User: A methionine sits in a loop at the heart of this site on a lipocalin-like domain-containing protein. How does the nanobody meet it?

Target: MRNKILSLLIAAFATFSVSAQSPVDGVWNFSMSSPMGAVSAIVTMKTDAGVLTGEFDLGGGRTWIIENGTVDGNTIGFDINRDGSSMTYVMSAEVSGDSIDGVAAAMGTTADWSMERGN

Starting nanobody: DVQLVESGGGLVQPGGSLRLSCAASGFTFSDYPMGWFRQAPGKEREFIGAISWDGSDTYYEVSEKGRFTISRDNSKNTLYLQMNSLRPEDTAVYYCAAFYTRGGRWEKTYWGQGTLVTVSS

Structure prediction before any mutation:
């Protein structure tokens, strides 16, 4: 009886890492010191299939809309336009639990910002 | 020592024009973005606009509605603000600012002493 070669079908499992539900959904308190002055806002963020949407509420009827938002794990990116001006902040950040630490880029320079989760 | 010295302020009638200059010294002017701010009596200092280190990009607050133009001449270490169609509400002390960066990160702002612009008939 001749031994047949046992064909091991090793199925290559493509591990699709389904990201956990977005860590950024909800309400956040934003602060940034920048060349143009200090910014405080209440930020509401929502994620759907890796697309981040939301808005910054600066009070007094001023609102900045999140555009081009993305979430990949704990890394987020988005754009915000300053009051309909020609200035757009390119934002990138890392989420760590109830805190976000980010960088805003404009005018060839960067400034740090943070968010803390609200209620 | 970083120095920013504004000039060109004064009294001007409504509808008039004025050009402000800011002479810079004590740093490599062409390395940094620059900006203009103003402070009206009883108000907080407000941002007017900014210009990139090489002058290729400019940024303006919407409130000036295209009446103001920022430019720079890096060969003369000078920043400019051209103001047109002036209104009484433009009366303020105007400040030149240099946005000091390290490794591309904004660290602090250097300020001039200011120049007074009065728009009154």
């Amino acid at each position: 009886m001749r031994n047949k070669i046992l064909s091991l079908l090793i199925a290559a499992f493509a591990t699709f890492s389904v990201s956990a539900q977005s860590p950024v959904d909800g309400v956040w308190n934003f602060s940034m010191s920048s060349p143009m002055g200090a910014v405080s806002a209440i930020v509401t963020m929502k994620t759907d299939a890796g697309v981040l949407t939301g808005e910054f509420d600066l009070g007094g009827g001023r609102t900045w809309i999140i555009e081009n938002g993305t979430v990949d794990g704990n890394t987020i990116g988005f754009d915000i336009n300053r009051d309909g001006s020609s200035m757009t902040y390119v934002m990138s950040a890392e989420v760590s639990g109830d805190s976000i630490d980010g960088v805003a880029a404009a005018m060839g320079t960067t400034a740090d910002w943070s968010m803390e989760r609200g209620n | 020592d970083v120095q920013l010295v504004e000039s060109g302020g004064g009294l001007v009638q409504p509808g008039g024009s004025l050009r402000l200059s800011c002479a810079a010294s004590g740093f490599t002017f062409s390395d940094y973005p620059m900006g203009w701010f103003r402070q009206a009596p009883g108000k907080e200092r407000e941002f007017i606009g900014a210009i990139s280190w090489d002058g290729s990009d400019t940024y303006y607050e919407v409130s000036e509605k295209g009446r103001f133009t920022i430019s720079r001449d890096n060969s003369k270490n000078t920043l400019y603000l051209q103001m047109n169609s002036l209104r009484p509400e433009d009366t303020a002390v105007y400040y030149c600012a240099a946005f000091y960066t390290r490794g591309g990160r904004w660290e602090k702002t250097y300020w001039g002493q200011g120049t007074l612009v009065t728009v009154s008939s």

Expert: That methionine, target M36, lies against binder framework residues F37 and F47. The binder's CDR2 covers target M87 and M107, while CDR3 reaches target S33 to P35 and the strand from T109 to D112. Numbering is sequential along each chain, not an antibody scheme. All structures and outcomes here are computed predictions, plausible but untested by experiment.

User: Each round is compared with the baseline, the best design so far. Is Y59F with F99L harmful or helpful to the complex?

Expert: Harmful, by prediction. In CDR2, F59 loses its hydroxyl but keeps target M87 and M107 and adds S86. In CDR3, L99 keeps target P35 but loses M107. Either edit could be responsible.

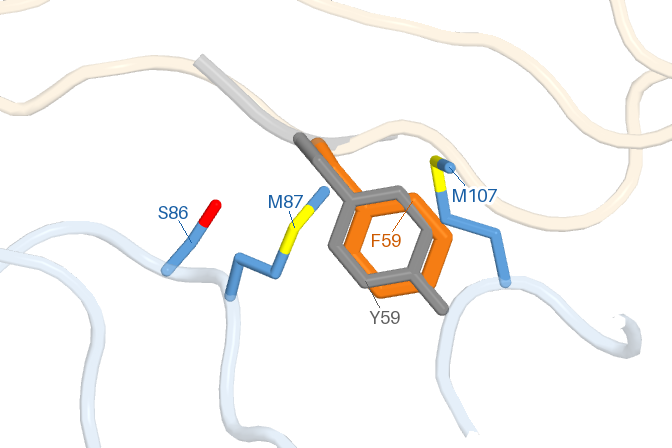
Y59F beside target S86, M87 and M107, with the old side chain gray, the new one orange and target residues blue. Here and below, any dashes link polar atoms that lie close in one sampled model; only those that persist from model to model count as bonds in the text.

User: Does F99G with R105G improve recognition of the target?

Expert: No, predicted recognition worsens greatly, and no reliable pose emerges. The glycines remove the ring against target P35 and M107 and the salt bridge to target D112, and may also loosen CDR3.

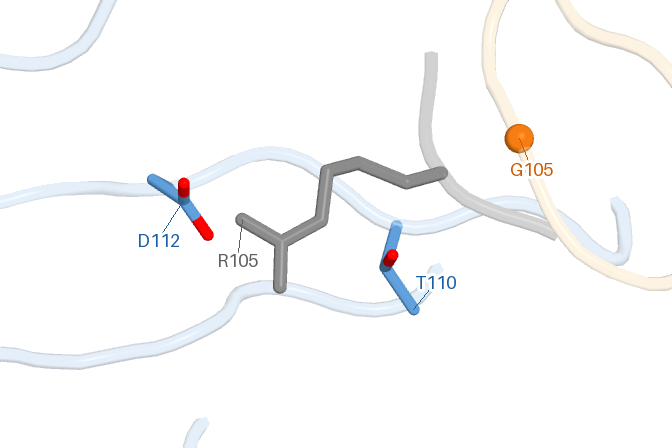
R105G, overlaid on the earlier pose, near target T110 and D112.

User: Up, down or flat: how does T101V with W106F affect binding?

Expert: Far down, in the model. Binder T101 only grazes target T109, whereas W106 rests on target S33, S34 and P35 and makes backbone hydrogen bonds with T109 and T110. The variant cannot be placed confidently, so the cause is unclear.

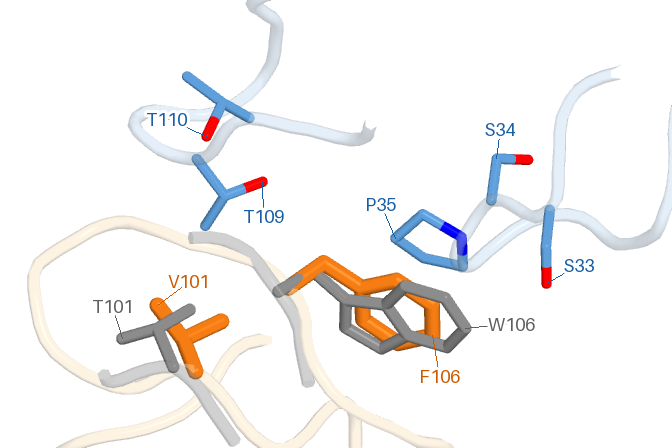
W106F and T101V near target S33 to P35, T109 and T110.

User: Is R105G with W106F harmful or helpful?

Expert: Very harmful, by prediction, with no dependable pose. Removing the salt bridge to target D112 while shrinking the ring against P35 may weaken neighbouring CDR3 anchors together.

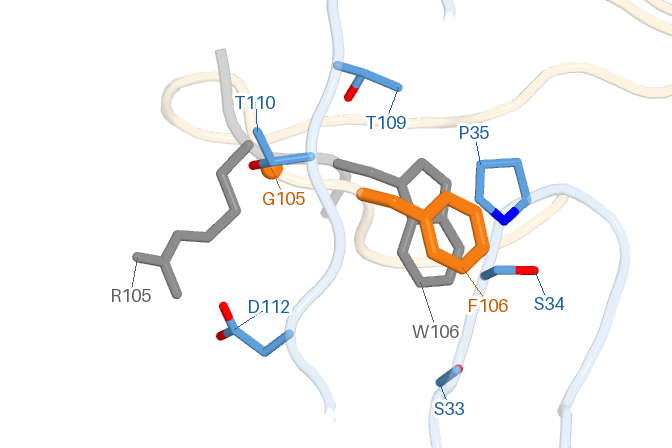
W106F and R105G near target S33 to P35, T110 and D112.

User: Does W106S with binder T109V improve recognition?

Expert: No, modelled recognition worsens sharply and the placement is uncertain. Binder T109 hardly reaches target P35, so the likelier cause is serine's inability to cover target S33 to P35 as tryptophan does.

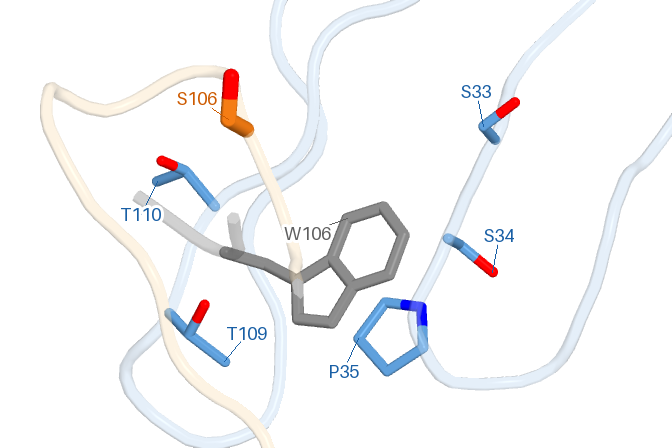
W106S, overlaid on the earlier pose, near target S33 to P35 and T110.

User: Up, down or flat for A50I with R105H?

Expert: Up, by prediction, and this becomes the baseline. In CDR2, I50 keeps target M107 with a larger hydrophobic side chain. H105 trades the salt bridge for hydrogen bonds to target T110 and D112 and packing against T110 and A111, which suggests a closer fit along the strand.

Elsewhere, binder D57 meets target M107, and binder Y59 shifts from M107 to target M36 and R82. Binder Y60 and V62 lose target S86 and G84, respectively. Neither edit can take sole credit.

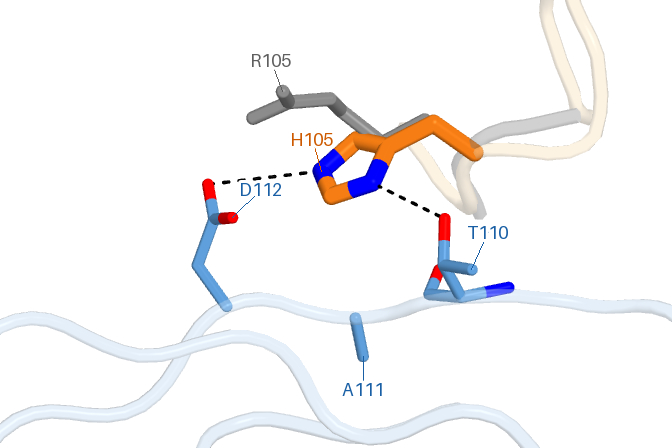
R105H beside target T110, A111 and D112.

User: Is F99N with G104S harmful or helpful?

Expert: Strongly harmful in the model, which finds no settled pose. Polar asparagine may suit target P35 poorly compared with phenylalanine. Binder G104 bonds to target T110 backbone to backbone, which serine could in principle also do.

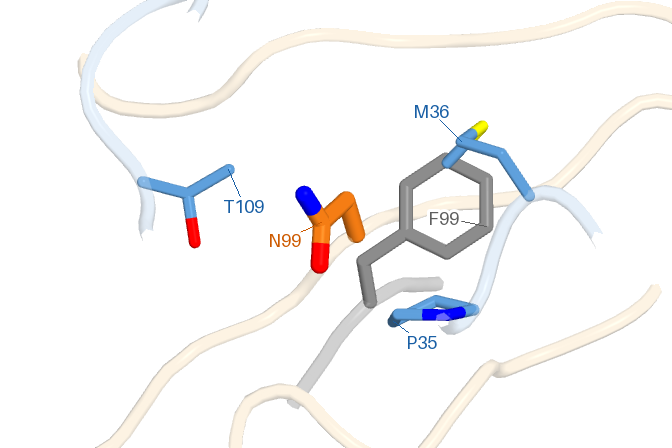
F99N near target P35, M36 and T109.

User: Does G104H with W106F improve recognition?

Expert: Yes, predicted recognition improves, and both edits carry forward. Both positions keep their backbone hydrogen bonds with target T110, and F106 still covers target S33 to P35, so the contacts do not explain the gain. W106F fares badly in earlier pairings, which suggests that its partner edits or the surrounding sequence matter.

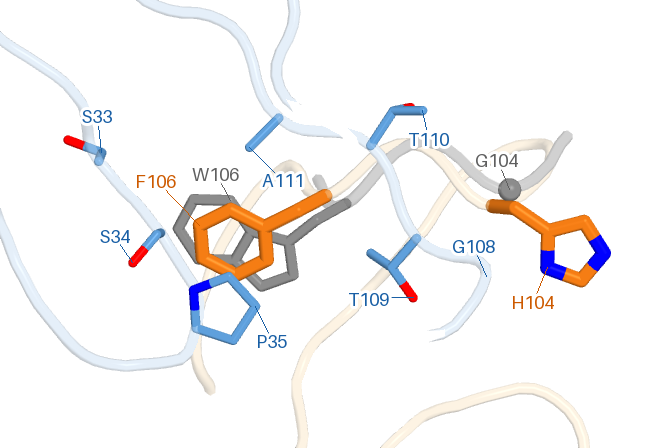
W106F and G104H beside target S33 to P35 and G108 to A111.

User: Up, down or flat for I50L with H104S?

Expert: Down, as computed. L50 keeps target M107 but exchanges P35 for M36. S104 retains the backbone bond to target T110, while binder H105 loses a hydrogen bond to T110 and its contact with target A111. Either edit might disturb the fit along that strand.

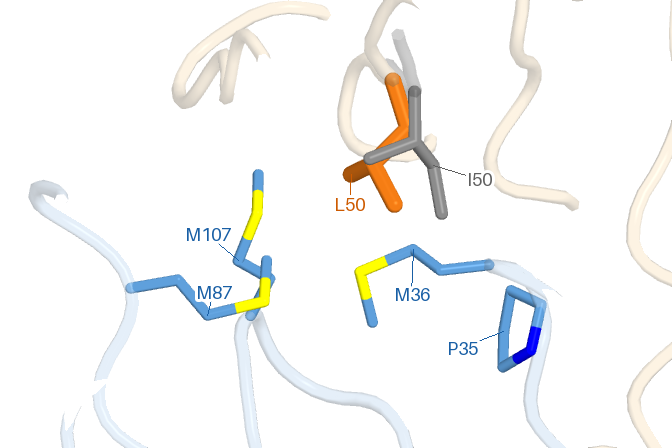
I50L among target P35, M36, M87 and M107.

User: Is D57E with F99A harmful or helpful?

Expert: Helpful, by prediction, and both join the baseline. In CDR2, the longer E57 still meets target M107, while A99 still touches target P35. Binder I50 gains target M36. Perhaps a small nonpolar residue at 99 lets that target loop settle closer, though the edits are not tested separately.

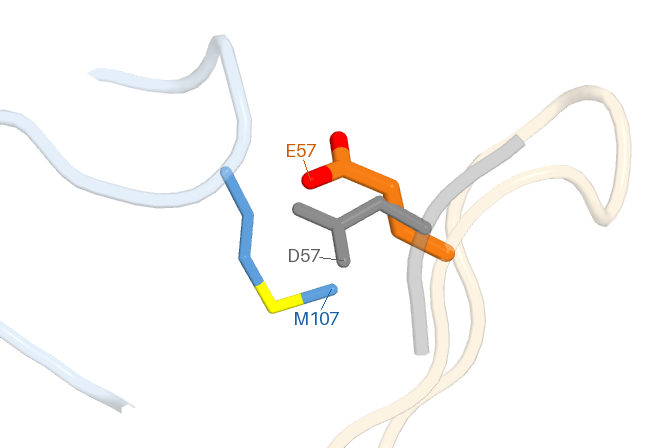
D57E beside target M107.

User: Does I50V with binder T109D improve recognition?

Expert: No, expected recognition is far worse, with no trustworthy pose. Valine shortens a side chain that touches target P35, M36 and M107. Aspartate adds a charge where threonine just brushes target S34. Lost packing and the cost of burying charge are both possible causes.

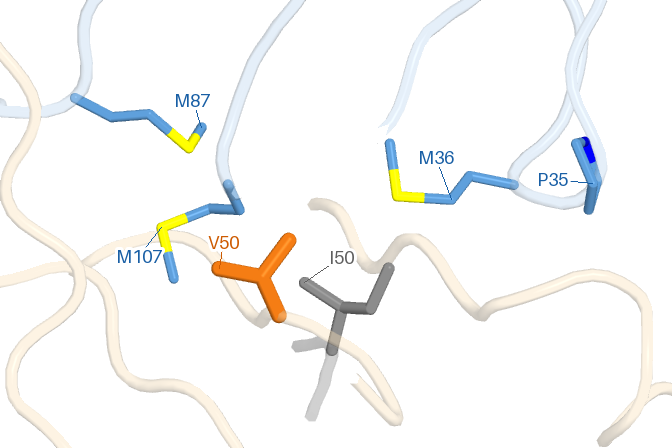
I50V among target P35, M36, M87 and M107.

User: Up, down or flat for Y59P with F106L?

Expert: Steeply down in the model, which cannot position the binder reliably. Y59 lies against target M36, R82, S85 and M87 and hydrogen-bonds to S85, while F106 covers target S33 to P35 and A111. Both rings disappear, and proline may also distort the binder's backbone.

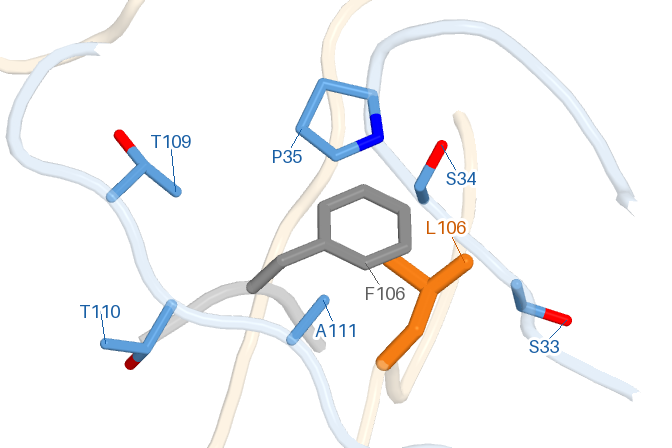
F106L, overlaid on the earlier pose, near target S33 to P35 and A111.

User: Is H105S with F106W harmful or helpful?

Expert: Very harmful, by prediction. S105 scarcely reaches target T110, giving up histidine's hydrogen bonds and packing along T110 to D112. W106 keeps target S33 to P35 and the T110 backbone bond but swaps A111 for T109. Binder I50, W53 and Y59 lose target P35, G108 and M36, respectively, so the disturbance seems to spread into CDR2.

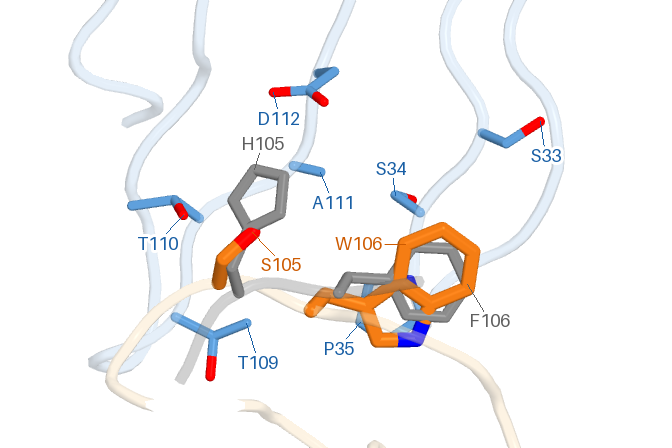
F106W and H105S beside target S33 to P35 and T109 to D112.

User: Does E57D with F106W improve recognition?

Expert: No, computed recognition worsens. D57 keeps target M107, but W106 loses target A111, and binder I50 and Y59 lose packing with target P35 and S85, respectively. Tryptophan may be too bulky for this baseline. The milder drop than with H105S suggests that histidine matters at 105.

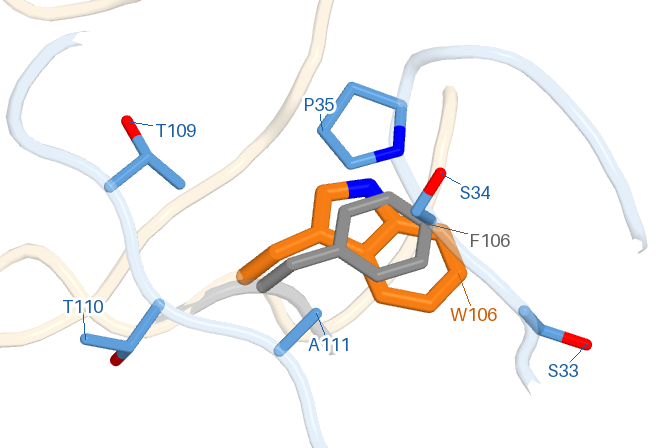
F106W beside target S33 to P35 and T109 to A111.

User: Up, down or flat for T28D with H105G?

Expert: Far down, by prediction, and the pose is unresolved. T28, in CDR1, has no consistent target contact, so the likelier cause is losing histidine's hydrogen bonds and packing along target T110 to D112.

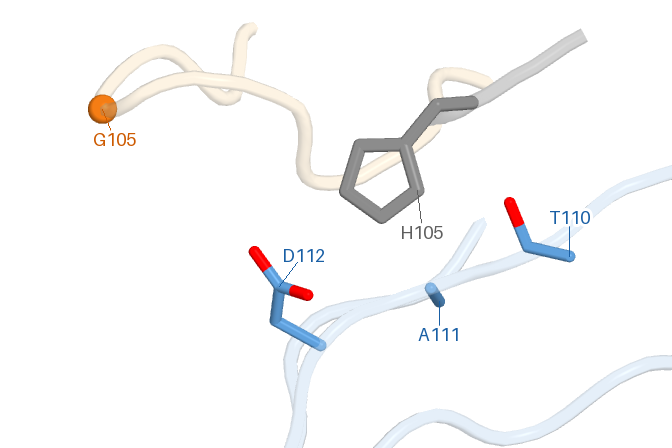
H105G, overlaid on the earlier pose, near target T110, A111 and D112.

User: Is T101H with F106Y harmful or helpful?

Expert: Harmful, in the model. H101 now rests against target T109, Y106 keeps phenylalanine's contacts, and binder H105 gains a hydrogen bond to the backbone of target T110. Binder W53 loses target G108, but the contacts offer no clear explanation for the decline.

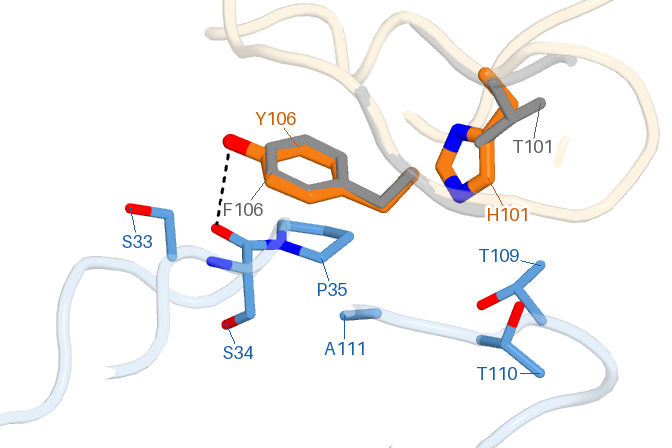
F106Y and T101H beside target S33 to P35 and T109 to A111.

User: Does H104G with H105P improve recognition?

Expert: No, predicted recognition falls a long way, without a credible pose. Proline cannot reproduce histidine's hydrogen bonds to target T110 and D112. Next to a flexible glycine, it may also upset the backbone pairing with T110.

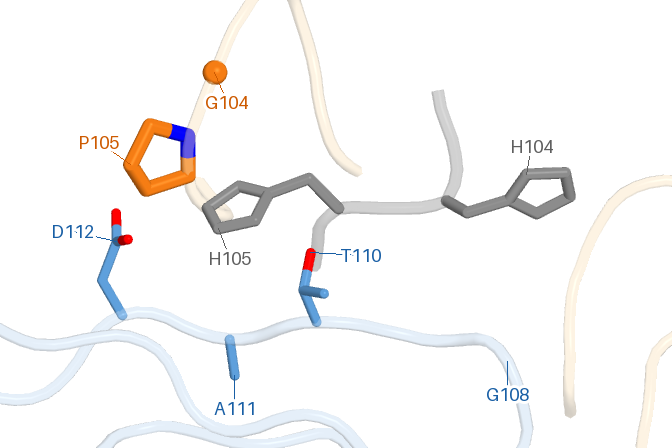
H105P and H104G, overlaid on the earlier pose, near target G108 and T110 to D112.

User: Which design is best overall?

Expert: The one carrying A50I, D57E, F99A, G104H, R105H and W106F. It is predicted to be far better than the start, with a confidently modelled interface.

Its sequence: DVQLVESGGGLVQPGGSLRLSCAASGFTFSDYPMGWFRQAPGKEREFIGIISWDGSETYYEVSEKGRFTISRDNSKNTLYLQMNSLRPEDTAVYYCAAAYTRGHHFEKTYWGQGTLVTVSS

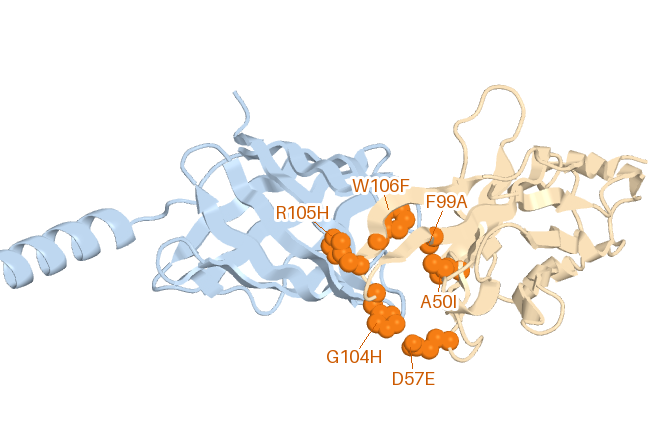
The whole final complex, with the target pale blue, the binder pale orange and side chains that differ from the start as orange spheres.

User: What does this target want from a binder?

Expert: The predictions favor a CDR3 that pairs with target T110 through the backbones of positions 104 and 106. The best version has histidine at 104, histidine at 105 to hydrogen-bond with target T110 and D112, and phenylalanine at 106 against target S33 to P35 and A111.

They also favor nonpolar packing around target P35, M36 and M107, supplied by binder F37, F47, I50 and a small A99. Binder E57 adds contact with target M107, and binder Y59 spans target M36, R82, S85 and M87. Binder E61, never edited, forms salt bridges with target R62 and R82.

The predictions disfavor variants with glycine, serine or proline at binder 105, a nonaromatic residue at 106, proline at 59, or glycine or asparagine at 99. Variants replacing I50 with leucine or valine, or F106 with tryptophan or tyrosine, also fall behind. Because the edits come in pairs, each preference at a single position remains an inference.